Mutating a nanobody against a Beggiatoa lipoprotein

The target is a putative periplasmic or secreted lipoprotein from Beggiatoa, or possibly one domain of it.

Target sequence: MPPVPALSALEVIRKFQRLGWVIRRQTGSHIMMNKVGHPALLVVPNHPEVARGTLRGLIRVAGLTVEEFIKA

The binder is a nanobody (VHH) of 118 residues, starting from: QVKLEESGGGLVQAGGSLRLSCAASGRTDRIVIDGWFRQTPGKERELVAAINARHGRTHYADSVKGRFTISRDNAKSTVYLQMNSLKPEDTAVYYCAAVLIGAPEEYWGPGTQVTVSS

Predicted starting complex, target first:
């Protein structure tokens, strides 16, 4: 399995959007995304960079493999 | 929906500077993060810099840290990339991009060529 990349929030959001996720709102600390037909809510930290552990959690919540996310 | 248009690209000698602008129009109130990407032939687009429209915090690719500065004029919905100490390796098409509340995909400008000669 490929390792979880180190990515900016912009890069993370861009990849999730390509996979069908949409930003629904932003707070001071978080960006919230959902996908039609998927029960989960992605809560992306409103930081310039997304820690690898946080990104791993987001990928898991989205029901994806790391490979599927990276290829997006 | 937004429309993004880059300007400021061109030919410059190594060590020189350029300033790129990205003007946004339309539903600019929905922009969450703006960024600059670049692409050379045969390679995927790579992130250069990003800025959060609400908080102004920035992120830079390692290859440009200390040389490039991203900034945003919220009143004009315009994002800038100040590129200093340019190297031939910075030669690429530069694209501005934005992610928005409610949009299914990111938005892109048409791109502007930057060429750095040695």
């Amino acid at each position: 399995m490929p390792p979880v990349p180190a990515l900016s929030a912009l890069e993370v959001i861009r990849k999730f959007q390509r996979l069908g996720w949409v930003i629904r709102r932003q707070t001071g600390s978080h960006i919230m995304m959902n996908k039609v037909g998927h029960p989960a809510l992605l809560v992306v930290p409103n930081h310039p960079e997304v820690a690898r552990g946080t990104l791993r959690g987001l990928i898991r919540v989205a029901g994806l493999t790391v490979e599927e996310f990276i290829k997006a | 929906q937004v429309k993004l248009e880059e300007s400021g690209g061109g030919l410059v000698q190594a060590g020189g500077s350029l300033r790129l602008s990205c003007a946004a129009s339309g539903r600019t109130d929905r922009i969450v993060i703006d960024g600059w990407f670049r692409q050379t032939p045969g390679k995927e687009r790579e992130l250069v810099a990003a800025i959060n429209a609400r908080h102004g915090r920035t992120h830079y690719a390692d290859s440009v840290k200390g040389r490039f500065t991203i900034s945003r004029d919220n009143a004009k919905s315009t994002v800038y990339l100040q590129m200093n100490s340019l190297k031939p390796e910075d030669t690429a098409v530069y694209y501005c991009a934005a992610v928005l509340i409610g949009a299914p995909e990111e938005y892109w400008g048409p791109g502007t060529q930057v060429t750095v000669s040695s």

Numbering is sequential along each chain rather than by an antibody scheme. The site on the target spans a helix carrying Leu10, Arg14, Gln17 and Arg18, a strand running from Val22 to Gln26, and loops around Gly28 and from Asn46 to Glu49. The binder meets it with its variable loops, CDR1 to CDR3, and part of its framework.

All structures and binding effects here are computed with a model, not measured. Each design is built from and compared with the best one so far, called the parent.

1. The first mutation is valine 32 to alanine in CDR1, where the valine rests against target Ile23 and Ile31. On assessment, the binder is predicted to perform like the parent, which stays. Alanine only grazes target Ile23 and Gln26, so the valine's packing seems to contribute little at this stage.

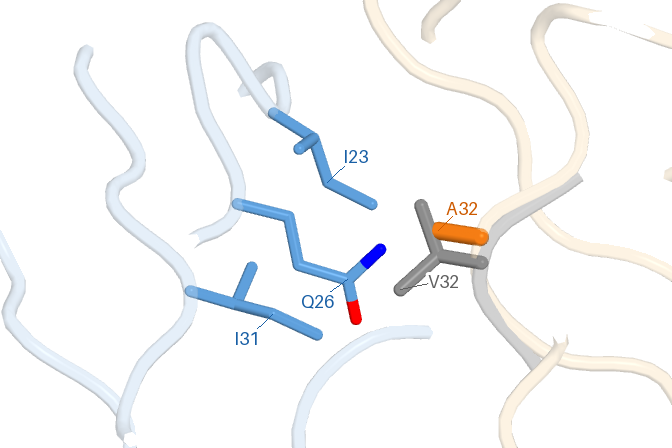
Valine 32 to alanine, with the old side chain in gray, the new one in orange, and target Ile23, Gln26 and Ile31 in blue. Throughout, dashed lines are the polar contacts of just the one model drawn; the text goes by what most predictions agree on, which may be fewer bonds.

2. This design combines isoleucine 33 to threonine, arginine 57 to phenylalanine, alanine 103 to asparagine and glutamate 106 to tyrosine. In CDR1, Ile33 contacts target Ala9 and Leu10, and in CDR2, Arg57 skims target Asn46 and His47. In CDR3, the backbones of Ala103 and Glu106 hydrogen-bond to target Gln17, and Glu106 forms salt bridges with target Arg14 and Arg18. Per the model, the set probably lowers affinity sharply, and it is dropped. No reliable binding pose emerges. Losing the salt bridges is a plausible cause, but no mutation is isolated.

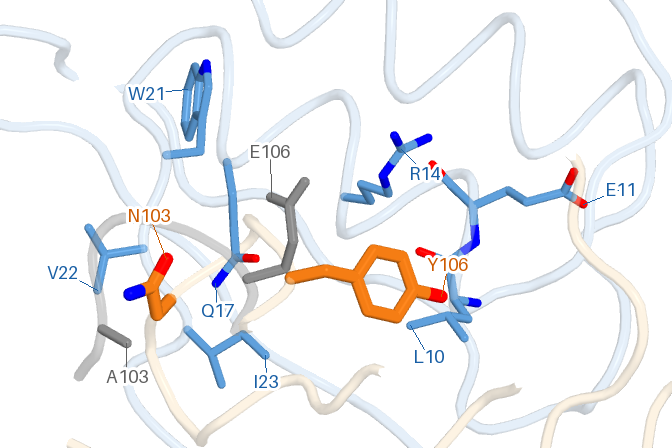
Glutamate 106 to tyrosine and alanine 103 to asparagine, laid onto the parent's pose near target Leu10, Arg14 and Gln17.

3. Next come asparagine 52 to serine, arginine 54 to alanine and histidine 55 to glycine in CDR2, with glutamate 105 to arginine in CDR3. The original CDR2 residues hydrogen-bond to target Asn46, the Gln26 backbone and the Gly28 backbone, respectively, while binder Glu105 hardly reaches target Gln17. Built from the parent, this variant is predicted to be a much weaker binder and is discarded. The model cannot place it with confidence, perhaps because CDR2 gives up so much polar contact at once.

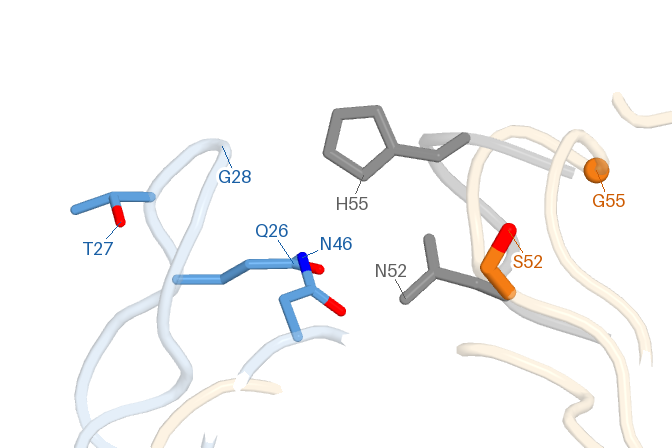
Asparagine 52 to serine and histidine 55 to glycine, laid onto the parent's pose beside target Gln26, Thr27, Gly28 and Asn46.

4. Glutamate 106 to aspartate shortens the side chain that lies against target Arg14 and pairs with both it and Arg18. The verdict on this variant is that it is expected to bind far worse, so the parent stands. There is no trustworthy pose to inspect. Aspartate keeps the charge but has one methylene group fewer, which suggests that the carboxylate needs glutamate's reach.

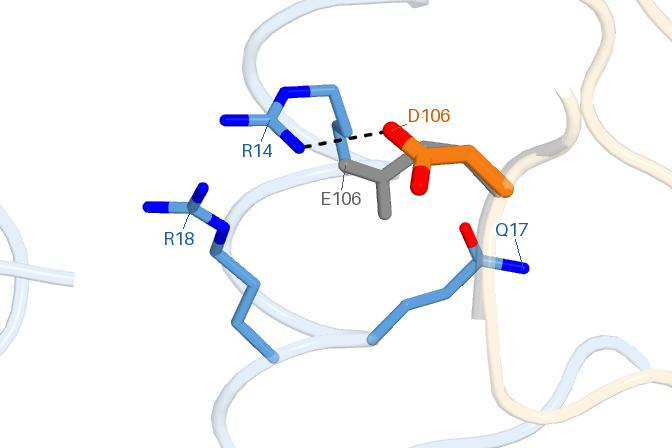
Glutamate 106 to aspartate, with target Arg14, Gln17 and Arg18.

5. Aspartate 34 to threonine alters a CDR1 residue in marginal contact with target Leu10. Once assessed, the binder is predicted to outperform the parent, and it becomes the new parent. Threonine touches that leucine just as lightly, while binder Arg54 gains contact with target Thr27. The local contacts do not explain the gain, though removing a charge beside a hydrophobic patch may make the patch easier to bury.

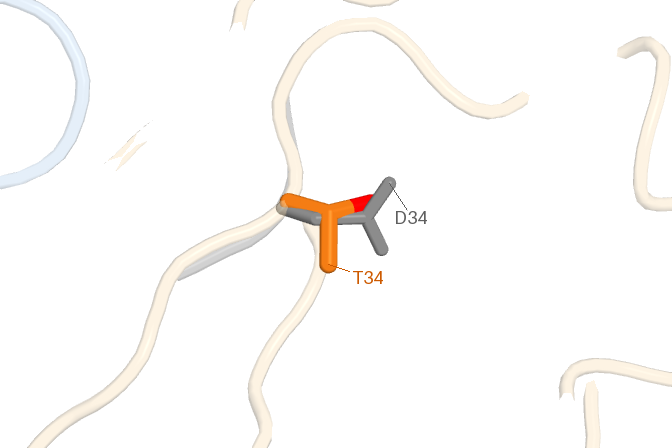
Aspartate 34 to threonine, with no target residue close enough to draw.

6. Valine 99 to tryptophan enlarges a CDR3 residue nestled among target Leu10, Ile13 and Ile23. According to the model, this probably cuts affinity severely, and valine stays. Tryptophan contacts target Leu10 and Arg14 and hydrogen-bonds to Gln17, but leaves Ile13 and Ile23. Binder Val32, Ile33 and Phe37 also lose packing, so the ring is likely too large for this space.

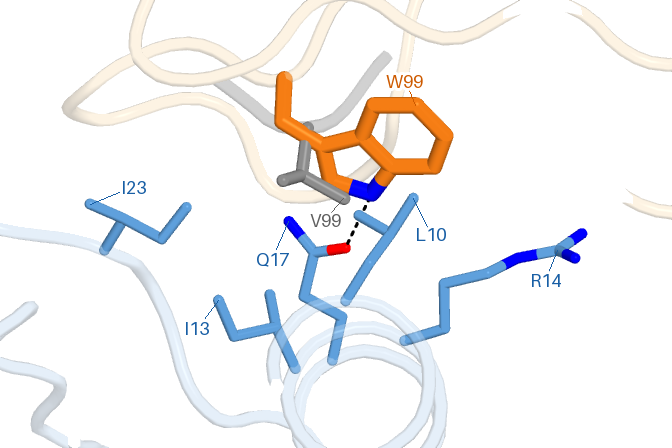
Valine 99 to tryptophan among target Leu10, Ile13, Arg14, Gln17 and Ile23.

7. This design joins valine 32 to tyrosine, histidine 55 to phenylalanine, glycine 102 to lysine and glutamate 105 to tryptophan. In the parent, Val32 contacts target Ile23 and Ile31, His55 hydrogen-bonds to target Asn46, Gly102 pairs backbone to backbone with target Ile23, and Glu105 grazes target Gln17. The resulting variant is modelled as by far the weaker binder and is set aside. It finds no convincing pose. Every replacement adds bulk, so crowding is possible, as is disruption of the backbone pairing.

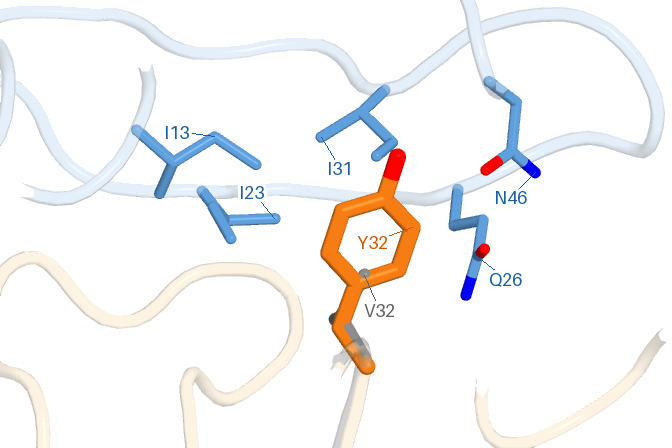
Valine 32 to tyrosine, laid onto the parent's pose near target Ile23, Gln26 and Ile31.

8. Glutamate 105 to asparagine removes a charge from a residue that only brushes target Gln17. Here the prediction is that the variant binds about the same, and the parent is retained. Asparagine is equally peripheral, suggesting that this position matters little. Binder Glu106 loses its salt bridge to target Arg18 at no evident cost.

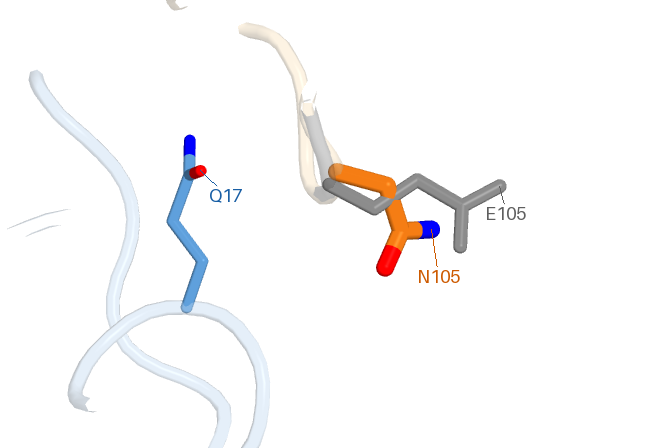
Glutamate 105 to asparagine beside target Gln17.

9. Histidine 59 to alanine trims a CDR2 residue that lies against target Ser8, Pro48 and Glu49 and hydrogen-bonds to the last of these. On assessment, the binder is predicted to underperform the parent, so histidine stays. Alanine reaches only target Pro48, and the lost packing and hydrogen bond probably account for the decline.

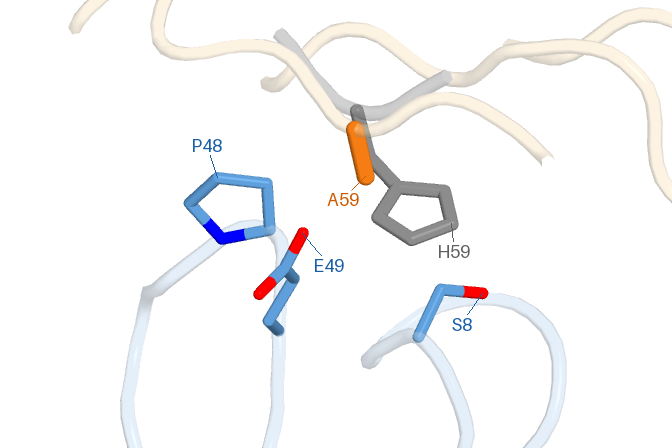
Histidine 59 to alanine, with target Ser8, Pro48 and Glu49.

10. The mutations here are arginine 54 to serine, histidine 59 to lysine, proline 104 to serine and glutamate 105 to leucine. Binder Arg54 contacts target Gln26 and Thr27, His59 covers target Ser8, Pro48 and Glu49, and the other two sit loosely by target Gln17. Per the model, the combination probably lowers affinity, and it is not kept. Ser54 hydrogen-bonds to target Asn46, while Lys59 forms a salt bridge with target Glu49 but packs only against Pro48. The new polar contacts may not repay the lost packing.

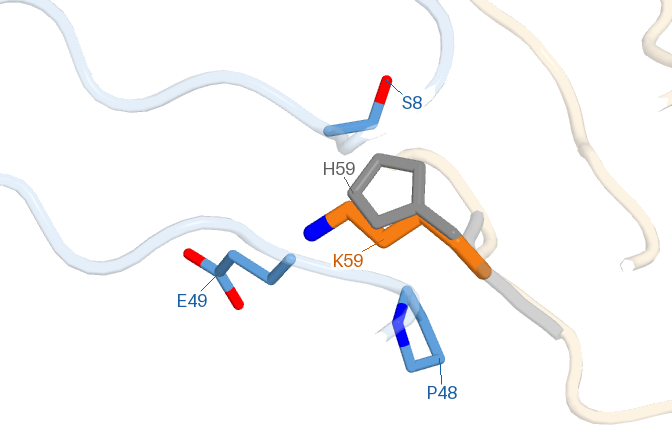
Histidine 59 to lysine, with target Ser8, Pro48 and Glu49.

11. Arginine 57 to tryptophan replaces a CDR2 residue that leans on target Pro48. Built from the parent, this variant is predicted to be the stronger binder and takes its place. Tryptophan spreads across target Ala9, Asn46, His47 and Pro48, hydrogen-bonding to both the backbone and side chain of Asn46. A broad, rigid ring with a hydrogen-bond donor seems to suit this loop, even though binder Arg54 loses its hold on target Gln26 and Thr27.

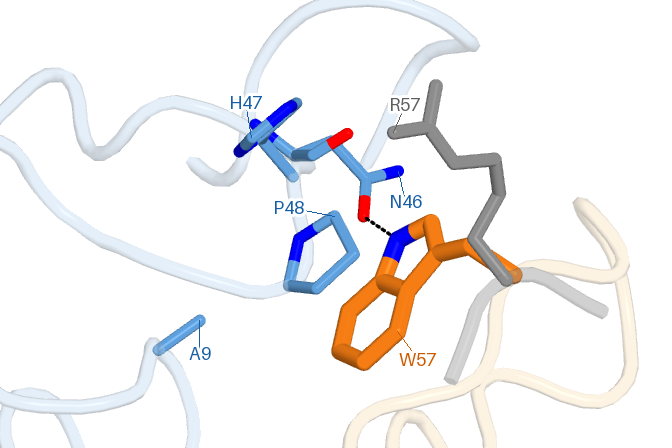
Arginine 57 to tryptophan, with target Ala9, Asn46, His47 and Pro48.

12. This design carries threonine 58 to aspartate, valine 99 to isoleucine, alanine 103 to lysine and glutamate 106 to methionine. In CDR2, Thr58 skims target Pro48. In CDR3, Val99 contacts target Leu10, Ile13, Gln17 and Ile23, the Ala103 backbone bonds to target Gln17, and Glu106 pairs with target Arg14 and Arg18. The upshot is that the variant is expected to bind worse, and it is dropped. Met106 lies against target Leu10 and Arg14 without salt bridges, Ile99 loses target Gln17, and the other two keep their contacts. The missing charge pairing is a likely, though not isolated, cause.

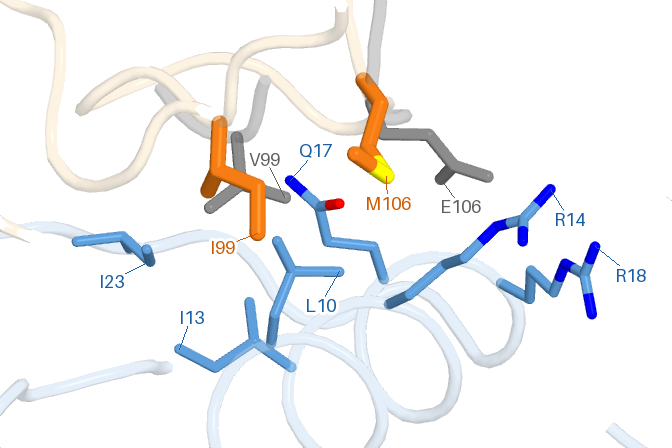
Valine 99 to isoleucine and glutamate 106 to methionine, near target Leu10, Arg14, Gln17 and Arg18.

13. Next are aspartate 29 to serine, arginine 54 to lysine, leucine 100 to glutamine and alanine 103 to asparagine. Asp29 in CDR1 has no lasting target contact, Arg54 grazes target Gln26, Leu100 brushes target Gln17 and Ile23, and the Ala103 backbone bonds to target Gln17. When assessed, the binder is predicted to outperform the parent, and all four mutations carry forward. None of the new residues makes firm contact, and that backbone bond disappears. However, binder Val32, Val99 and Pro104 gain packing against target Gln26, Arg14 and Gln17, respectively. The loops may settle more snugly, but no single mutation can take the credit.

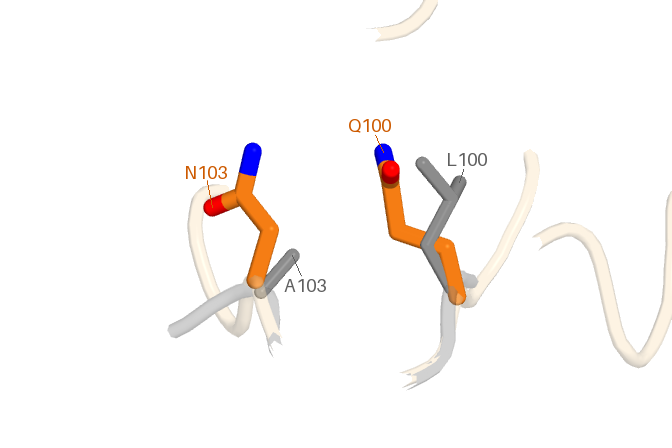
Alanine 103 to asparagine and leucine 100 to glutamine, with no target residue near enough to draw.

14. This design combines valine 32 to leucine, asparagine 52 to histidine, alanine 97 to aspartate and glutamate 106 to tyrosine. Binder Val32 contacts target Ile23, Gln26 and Ile31, and Asn52 hydrogen-bonds to target Gln26 and Asn46. In CDR3, Ala97 just reaches target Arg14, while Glu106 pairs with target Arg14 and Arg18. By the model's estimate, affinity probably falls steeply, so the parent remains. His52 preserves the hydrogen bonds, but Leu32 loses target Ile31, Tyr106 makes no salt bridges, and binder His55 loses its packing. Asp97 forms a salt bridge with target Arg14, apparently too little to compensate.

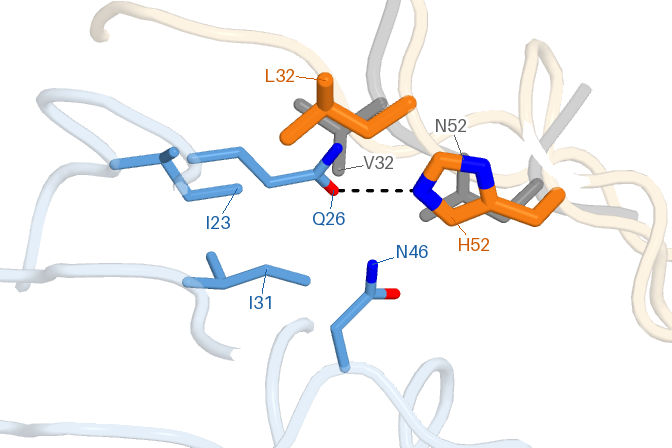
Valine 32 to leucine and asparagine 52 to histidine, with target Ile23, Gln26, Ile31 and Asn46.

15. Glycine 35 to leucine adds a side chain at a CDR1 position that scarcely meets target Leu10. Compared with the parent, this variant is computed to be the weaker binder, and glycine stays. Leucine does press against target Leu10, but framework Phe37 loses that same contact, and binder Val32 and Leu47 lose target Ile31 and Glu11, respectively. The added bulk probably displaces existing packing.

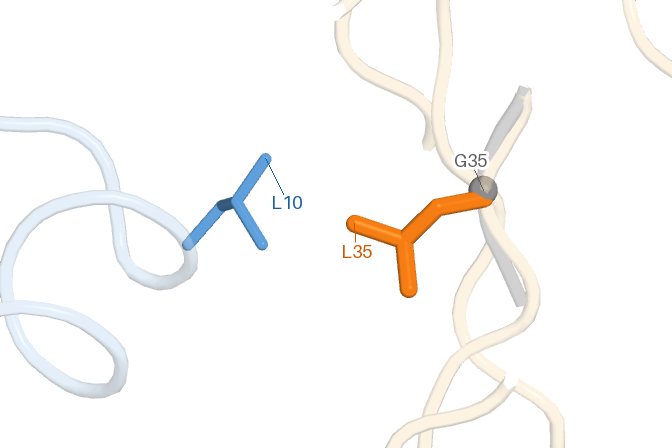
Glycine 35 to leucine beside target Leu10, with the parent laid onto the new pose.

16. Histidine 59 to arginine changes the residue lying against target Ser8, Pro48 and Glu49. The prediction for this variant is that it binds worse, and it is not adopted. Arginine keeps those contacts, adding a hydrogen bond to the target's Pro48 backbone and a salt bridge with its Glu49. Elsewhere, binder Val32 loses target Ile23 and Gln26, and Asn52 loses its bond to target Gln26. Accommodating the longer side chain may shift the binder away from the strand.

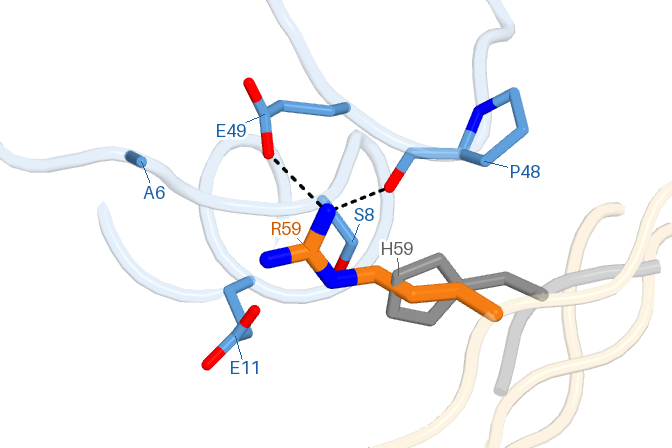
Histidine 59 to arginine, near target Ser8, Glu11, Pro48 and Glu49.

17. Threonine 58 to isoleucine alters a CDR2 residue in glancing contact with target Pro48. On assessment, the binder is predicted to perform like the parent, which is kept. Isoleucine makes the same faint contact, so this side chain probably has little role at the interface.

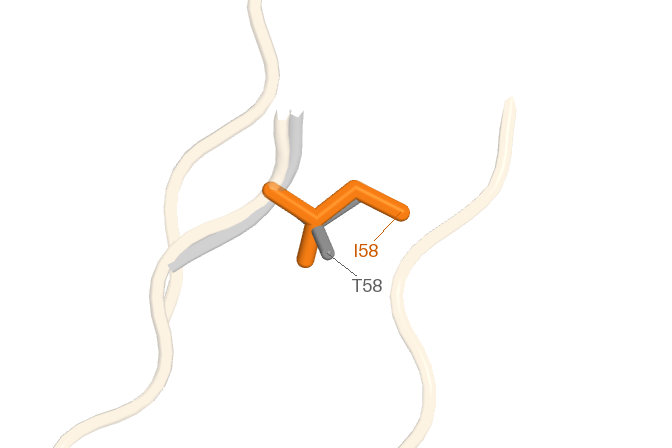
Threonine 58 to isoleucine, with no target residue close enough to show.

The best overall is design 13, which is predicted to bind far better than the starting nanobody and has a confidently modelled interface. It carries aspartate 29 to serine, aspartate 34 to threonine, arginine 54 to lysine, arginine 57 to tryptophan, leucine 100 to glutamine and alanine 103 to asparagine.

Final sequence: QVKLEESGGGLVQAGGSLRLSCAASGRTSRIVITGWFRQTPGKERELVAAINAKHGWTHYADSVKGRFTISRDNAKSTVYLQMNSLKPEDTAVYYCAAVQIGNPEEYWGPGTQVTVSS

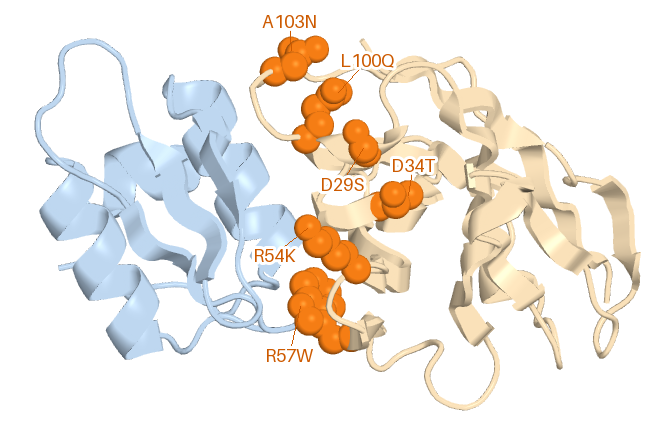
The whole final complex, with the target in pale blue, the binder in pale orange, and side chains that differ from the start as orange spheres.

The predictions favor a close hydrophobic fit around target Leu10, supplied by binder Ile33, Phe37, Ala50 and Val99, with neutral threonine preferred over aspartate at position 34. They favor glutamate at binder position 106, facing target Arg14 and Arg18. Every design that replaces it fares worse, including aspartate alone. Along the target's strand, the best design keeps the backbone bond from binder Gly102 to target Ile23 and the hydrogen bond from Asn52 to target Gln26, although neither binder residue is tested alone. Against the target loop from Asn46 to Glu49, the preference is for rings: tryptophan at binder position 57 and histidine at 59.

The model argues against tryptophan at 99, leucine at 35, and either alanine or arginine at 59, while tolerating alanine at 32, isoleucine at 58 and asparagine at 105. An added salt bridge or hydrophobic contact does not guarantee better predicted binding, so each mutation is best judged together with what it disturbs elsewhere in the interface.